Researcher: The target is HxlR, an HTH-type transcriptional activator from Methanomicrobia.

Target sequence: MQKESKRCTMYEDDICLCSIEGIMGILSKKWALLIISAIGNNQKLRYNELEKKLDKISPKTLADRLKELENANIIKRESFAQIPPRVEYSLTKEGAELRDAVMPLIKWVSLKDAQR

Starting binder: MTKEEIIKKLEEFEKKVEELGAFDGDPKLYKKFFLQQLDHVIENLANEEEIQAYKDAWRDVAYAILPEEFRKEFIELFDELLEFALEEHRKLQ

Here is the predicted structure of the unmutated complex.
């Protein structure tokens, strides 16, 4: 029996503005949007390829973000039994939809940073 | 170090990770990888570029399937495997 819920005290157009749980909480963490974008732009990437594309991300942070995104069904991980072994990350269908939804935000941020 | 000593270290590491339930994936598949790697690397790896590609692949595996507390130990053990295999490869030349 689950009777505990967070009450929202701030609404805009029937959207609760006070929650940072779930997908929004994951997306607000450093590197999350860049990881989603990098994987989407390349269809699939290995861990070391992501590390090289994301300047100065620590190995631990990258691994943590990938696990969080995988658990949220935004990316998927495929392992291949071969020599040498191969592990690849790609977007799920939901991850691709999410990437499309955030692209206007990424573009806006990029343009504002370029004006500085 | 001998081939038998490396195999024993790999089996001890695998057993430790299995007892903790720490493999994210099929541990029998990765054990099969470890045992096959020794002979394959001895026979086939010859240069610095191939060695680096192999290290990158196993580092990918460590970060993808192992909990944080096992990653360093795994990477170090695999580096020892590669050193042994490179020495054995040179003897075949």
């Amino acid at each position: 029996m689950q009777k505990e819920s967070k009450r929202c005290t701030m609404y805009e157009d029937d959207i609760c503005l006070c929650s940072i749980e779930g997908i929004m909480g994951i997306l607000s963490k450093k590197w999350a949007l860049l990881i989603i974008s990098a994987i989407g732009n390349n269809q699939k990437l290995r861990y070391n390829e992501l590390e090289k594309k994301l300047d100065k991300i620590s190995p631990k942070t990258l691994a943590d973000r990938l696990k969080e995104l995988e658990n949220a069904n935004i990316i998927k991980r495929e392992s291949f039994a071969q020599i040498p072994p191969r592990v690849e990350y790609s977007l799920t269908k939901e991850g691709a939809e999410l990437r499309d939804a955030v692209m206007p935000l990424i573009k806006w941020v990029s343009l504002k940073d370029a004006q500085r | 170090m001998t081939k038998e000593e490396i195999i024993k270290k790999l089996e001890e590491f695998e057993k430790k990770v299995e007892e903790l339930g720490a493999f994210d994936g099929d541990p029998k598949l990765y054990k099969k990888f470890f045992l096959q790697q020794l002979d394959h690397v001895i026979e086939n790896l010859a240069n610095e570029e191939e060695i680096q590609a192999y290290k990158d692949a196993w580092r990918d595996v460590a970060y993808a399937i192992l909990p944080e507390e096992f990653r360093k130990e795994f990477i170090e053990l695999f580096d020892e495997l590669l050193e042994f295999a490179l020495e054995e490869h040179r003897k075949l030349q």

Modeller: Every structure and shift in binding here is computed, not measured.

Researcher: The first step is D24->S. This binder loop aspartate forms salt bridges with the target's K67 and R77.

Modeller: Predicted affinity decreases, and no reliable pose emerges. Serine probably cannot replace the negative charge that suits those basic residues.

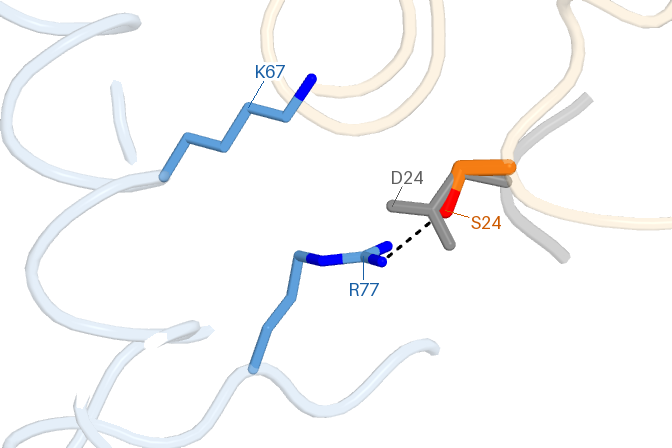
D24->S near target K67 and R77, with the old side chain gray, the new one orange and target residues blue. Here and below, any dashes link polar atoms that lie close in one sampled model; a bond that most other predictions lack is treated as absent in the text.

Researcher: What about I65->F, in helix 3? The isoleucine only grazes the target's R77.

Modeller: Predicted affinity increases, and this becomes the template for further changes. The ring lies against target R77, S79 and V87, apparently covering surface that isoleucine cannot reach, although binder A64 loses contact with V87.

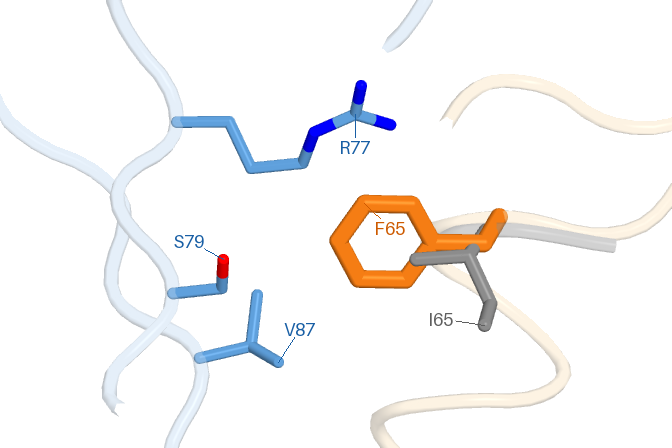
I65->F beside target R77, S79 and V87.

Researcher: In the same helix, Y63 rests on the target's Y47 and P59. What does Y63->I do?

Modeller: Predicted affinity decreases sharply, leaving the binder's placement uncertain. A shorter, branched side chain likely cannot reproduce the ring's broad contact.

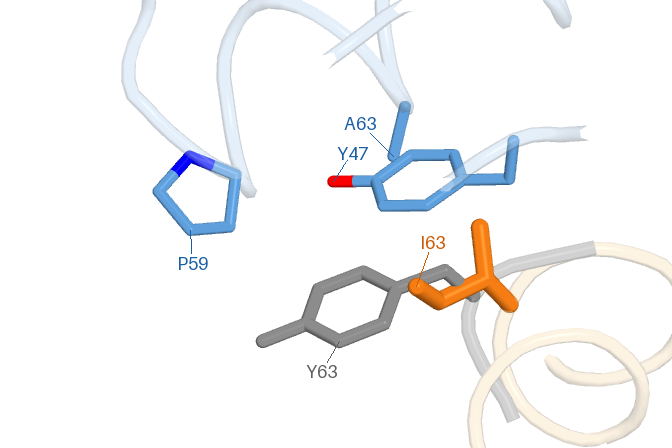
Y63->I with target Y47, P59 and A63.

Researcher: And A57->Y, where helix 3 meets the target's P84 and P85?

Modeller: There is a large decrease in predicted affinity, with no dependable pose. Alanine may sit too close to those loop prolines to leave room for a ring.

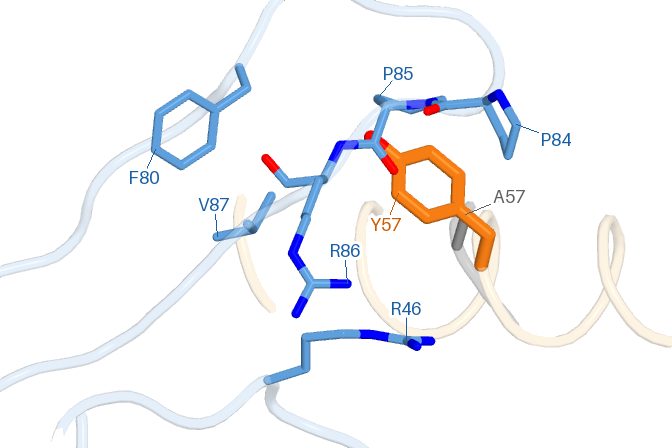
A57->Y laid onto the template's pose, near target R46, P84, P85 and V87.

Researcher: How does A57->W fare, replacing the same alanine against those prolines?

Modeller: Predicted affinity again decreases steeply. The arrangement is unresolved, but crowding would explain both results.

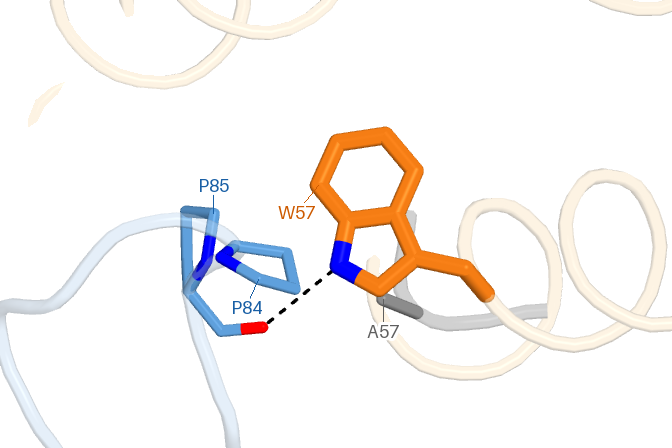
A57->W beside target P84 and P85.

Researcher: Next is D60->Q in helix 3. The aspartate forms a salt bridge with target R46, touches Y47 and N48, and hydrogen-bonds to N48's side chain and backbone.

Modeller: Predicted affinity decreases greatly, and the complex cannot be modelled with confidence. Glutamine is neutral and longer, so it probably disrupts both the charge pairing and the hydrogen-bond geometry.

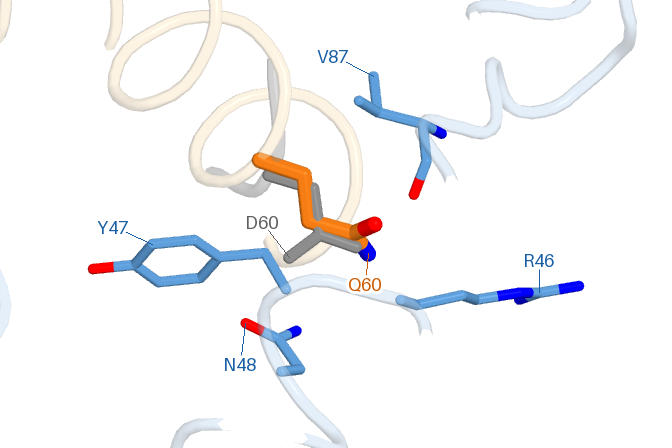
D60->Q among target R46, Y47, N48 and V87.

Researcher: R71, in binder helix 4, hardly reaches the target's A63. What happens with R71->M?

Modeller: A large decrease in predicted affinity follows, without a trustworthy pose. That marginal contact doesn't explain it.

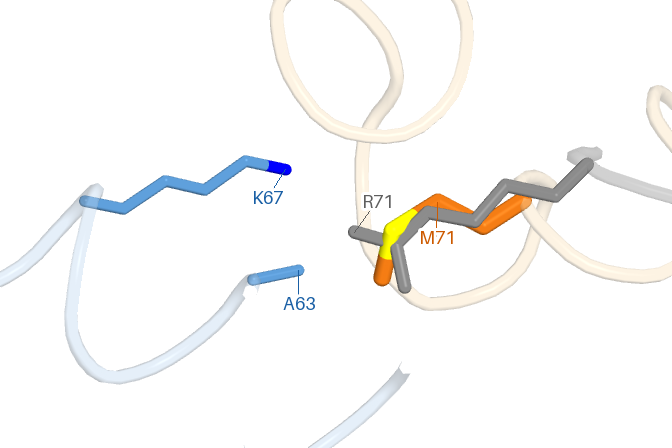
R71->M near target A63 and K67.

Researcher: What about Y63->W, at the tyrosine lying on target Y47 and P59?

Modeller: Predicted affinity decreases. Tryptophan keeps both contacts and adds target K60 and A63, while binder F33 picks up target P85. Extra contact evidently need not mean a better fit, though the loss is milder than with isoleucine, suggesting that a ring helps.

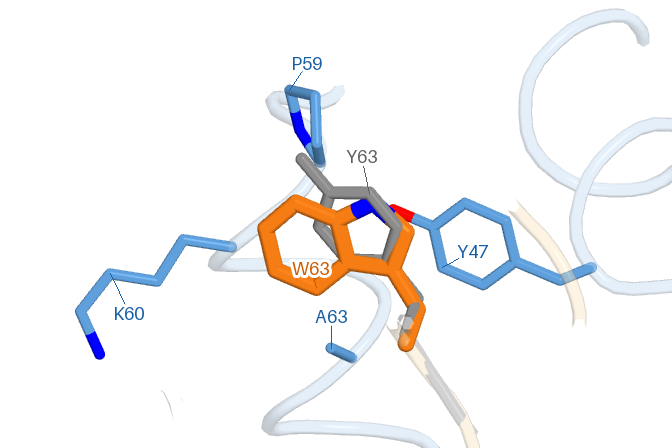
Y63->W with target Y47, P59, K60 and A63.

Researcher: And D60->L, replacing the aspartate that bonds with target R46 and N48?

Modeller: Predicted affinity decreases sharply, with no convincing placement. Leucine offers neither charge nor side-chain hydrogen bonds. Together with glutamine, it points to a need for the carboxylate.

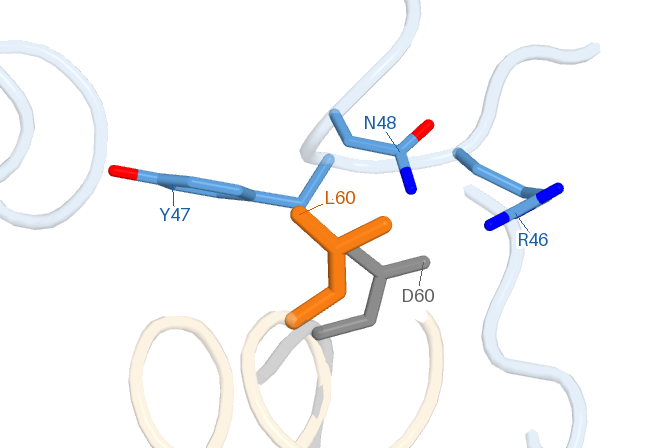
D60->L laid onto the template's pose, beside target R46, Y47 and N48.

Researcher: A53, in binder helix 3, just brushes the target's P84. What does A53->E give?

Modeller: An increase in predicted affinity, so E53 joins F65 in the template. Glutamate also only brushes that proline, leaving the gain unexplained by contacts. Attraction to the target's R46 is one possibility.

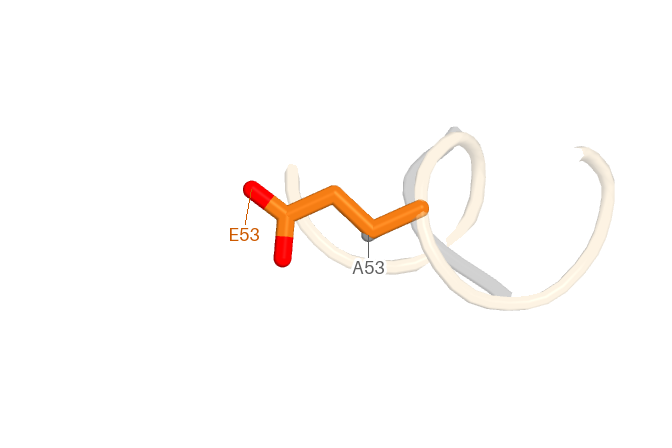
A53->E, with no target residue close enough to draw.

Researcher: In helix 2, the change is F33->L. The phenylalanine sits against target A81.

Modeller: Predicted affinity increases greatly, and the template takes on L33. Leucine keeps that contact. Binder L29 now meets target A81, binder Q36 meets target I83, and binder D24 adds a backbone hydrogen bond with target R77. Binder H40 and A57 lose target I83 and P85, respectively. The smaller side chain may let the helix settle better against the target loop.

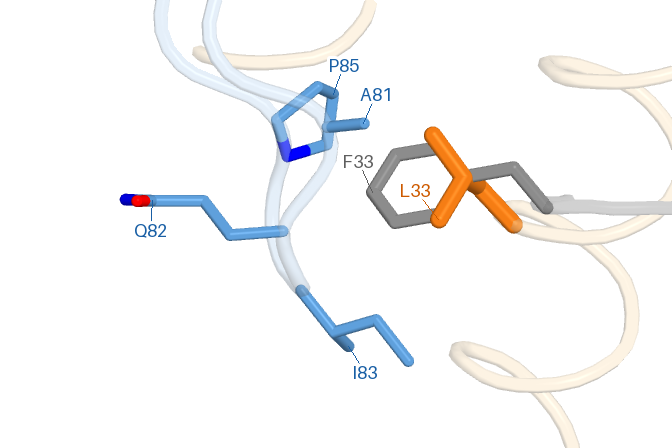
F33->L beside target A81, Q82, I83 and P85.

Researcher: The binder's A57 now rests on target P84 alone. What about A57->F?

Modeller: Predicted affinity decreases heavily, and the pose is uncertain. As with tyrosine and tryptophan, the ring is probably too bulky.

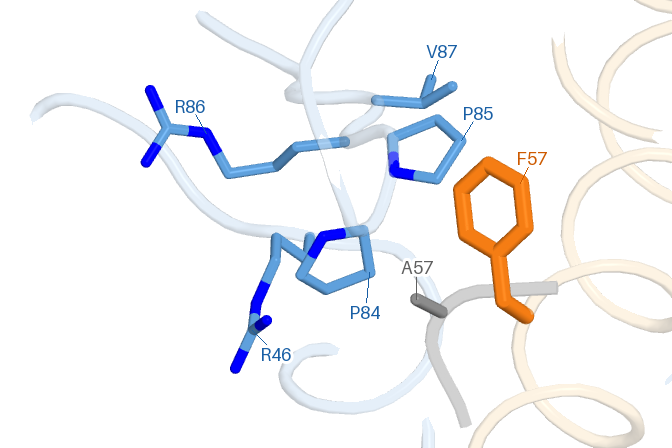
A57->F near target R46, P84, P85 and V87.

Researcher: Its neighbour W58 leans on the target's P85. How does W58->F compare?

Modeller: Predicted affinity decreases, although phenylalanine still touches that proline. Binder K32 replaces L29 against target A81, and binder Q37 gains contact with target P85 and a hydrogen bond to Q82's backbone. The larger ring may support a better arrangement of the two helices.

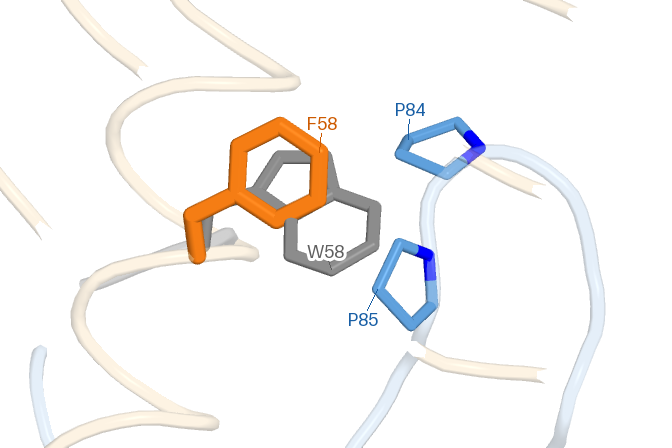
W58->F with target P84 and P85.

Researcher: What does F65->I do? It restores the starting residue where phenylalanine contacts target R77 and V87.

Modeller: It decreases predicted affinity. Isoleucine loses V87 and scarcely reaches R77. Salt bridges appear from binder E53 and E68 to target R46 and K60, respectively, but apparently cannot make up for the ring.

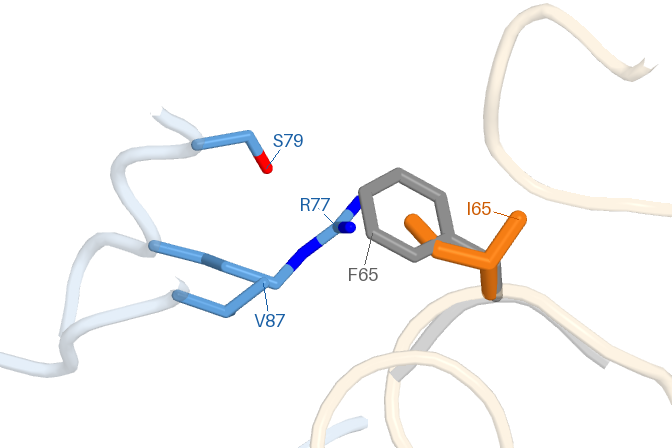
F65->I beside target R77, S79 and V87.

Researcher: Then A64->W, in helix 3. The alanine's backbone hydrogen-bonds to target R77.

Modeller: The decrease in predicted affinity is large. Tryptophan keeps the bond and contacts target E70, R77, V87 and Y89, but binder D60 loses its packing against target R46. The bulk may shift the helix unfavorably.

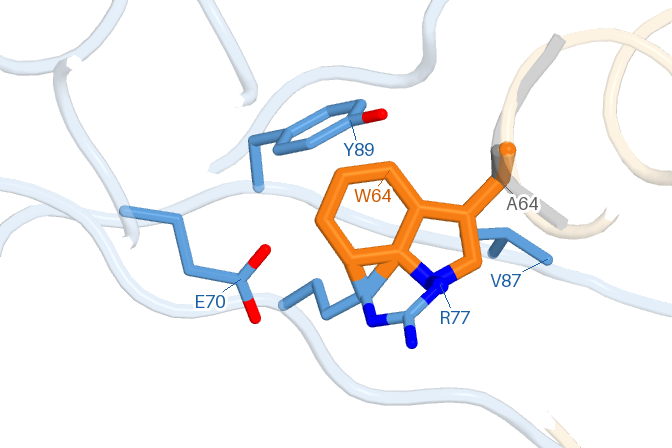
A64->W among target E70, R77, V87 and Y89.

Researcher: And D56->L, where helix 3 touches the target's N48?

Modeller: Predicted affinity is essentially unchanged, so the template keeps D56. Leucine makes the same contact, suggesting that charge matters little here.

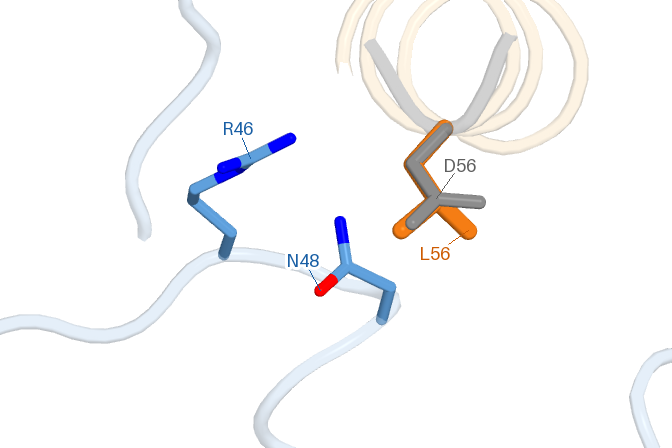
D56->L near target R46 and N48.

Researcher: Q36, in binder helix 2, lies against target I83. What about Q36->F?

Modeller: Predicted affinity holds about steady, and Q36 stays. Phenylalanine also meets I83, while binder L29 loses target A81. The added hydrophobic surface seems to bring no net benefit.

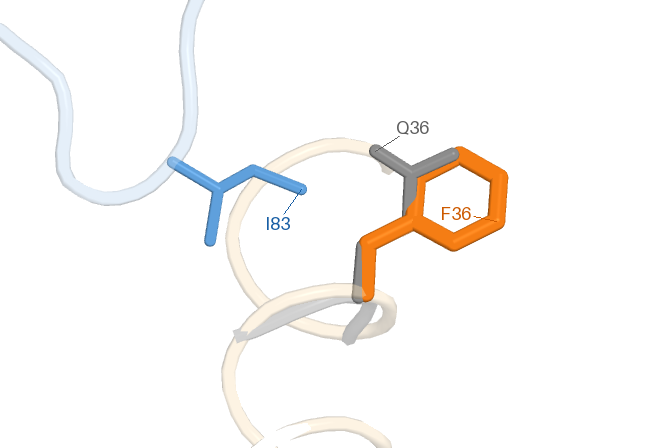
Q36->F beside target I83.

Researcher: Which design comes out best overall?

Modeller: The one carrying I65->F, A53->E and F33->L, with a large increase in predicted affinity over the start and a confidently modelled interface.

Its sequence: MTKEEIIKKLEEFEKKVEELGAFDGDPKLYKKLFLQQLDHVIENLANEEEIQEYKDAWRDVAYAFLPEEFRKEFIELFDELLEFALEEHRKLQ

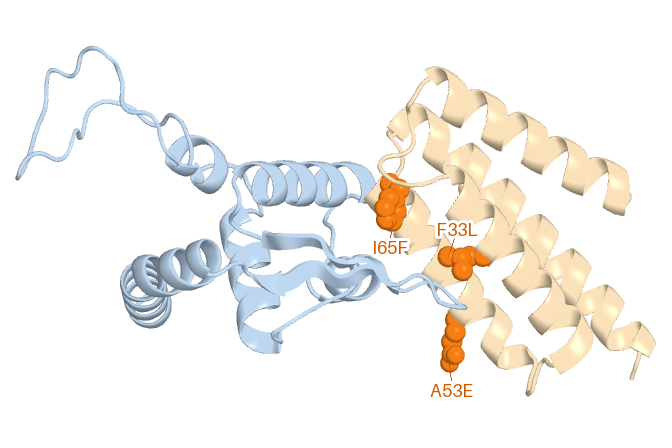
The final complex, with the target pale blue, the binder pale orange and side chains that differ from the start as orange spheres.

Researcher: So what does this target want from a binder?

Modeller: The predictions favor aspartates facing its basic residues: binder D60 at target R46 and N48, and binder D24 at target K67 and R77. They also favor particular rings, with binder Y63 on target Y47 and P59, F65 on target R77 and V87, and W58 on target P85. Against target A81, leucine is much preferred to phenylalanine at binder position 33.

Binder E53 and R71 are favored too, for reasons the contacts leave unclear, while positions 36 and 56 each tolerate the hydrophobic replacement tried. The predictions argue against neutralizing D24 or D60, and strongly against large aromatics at binder positions 57 and 64, where alanine appears to suit the available space.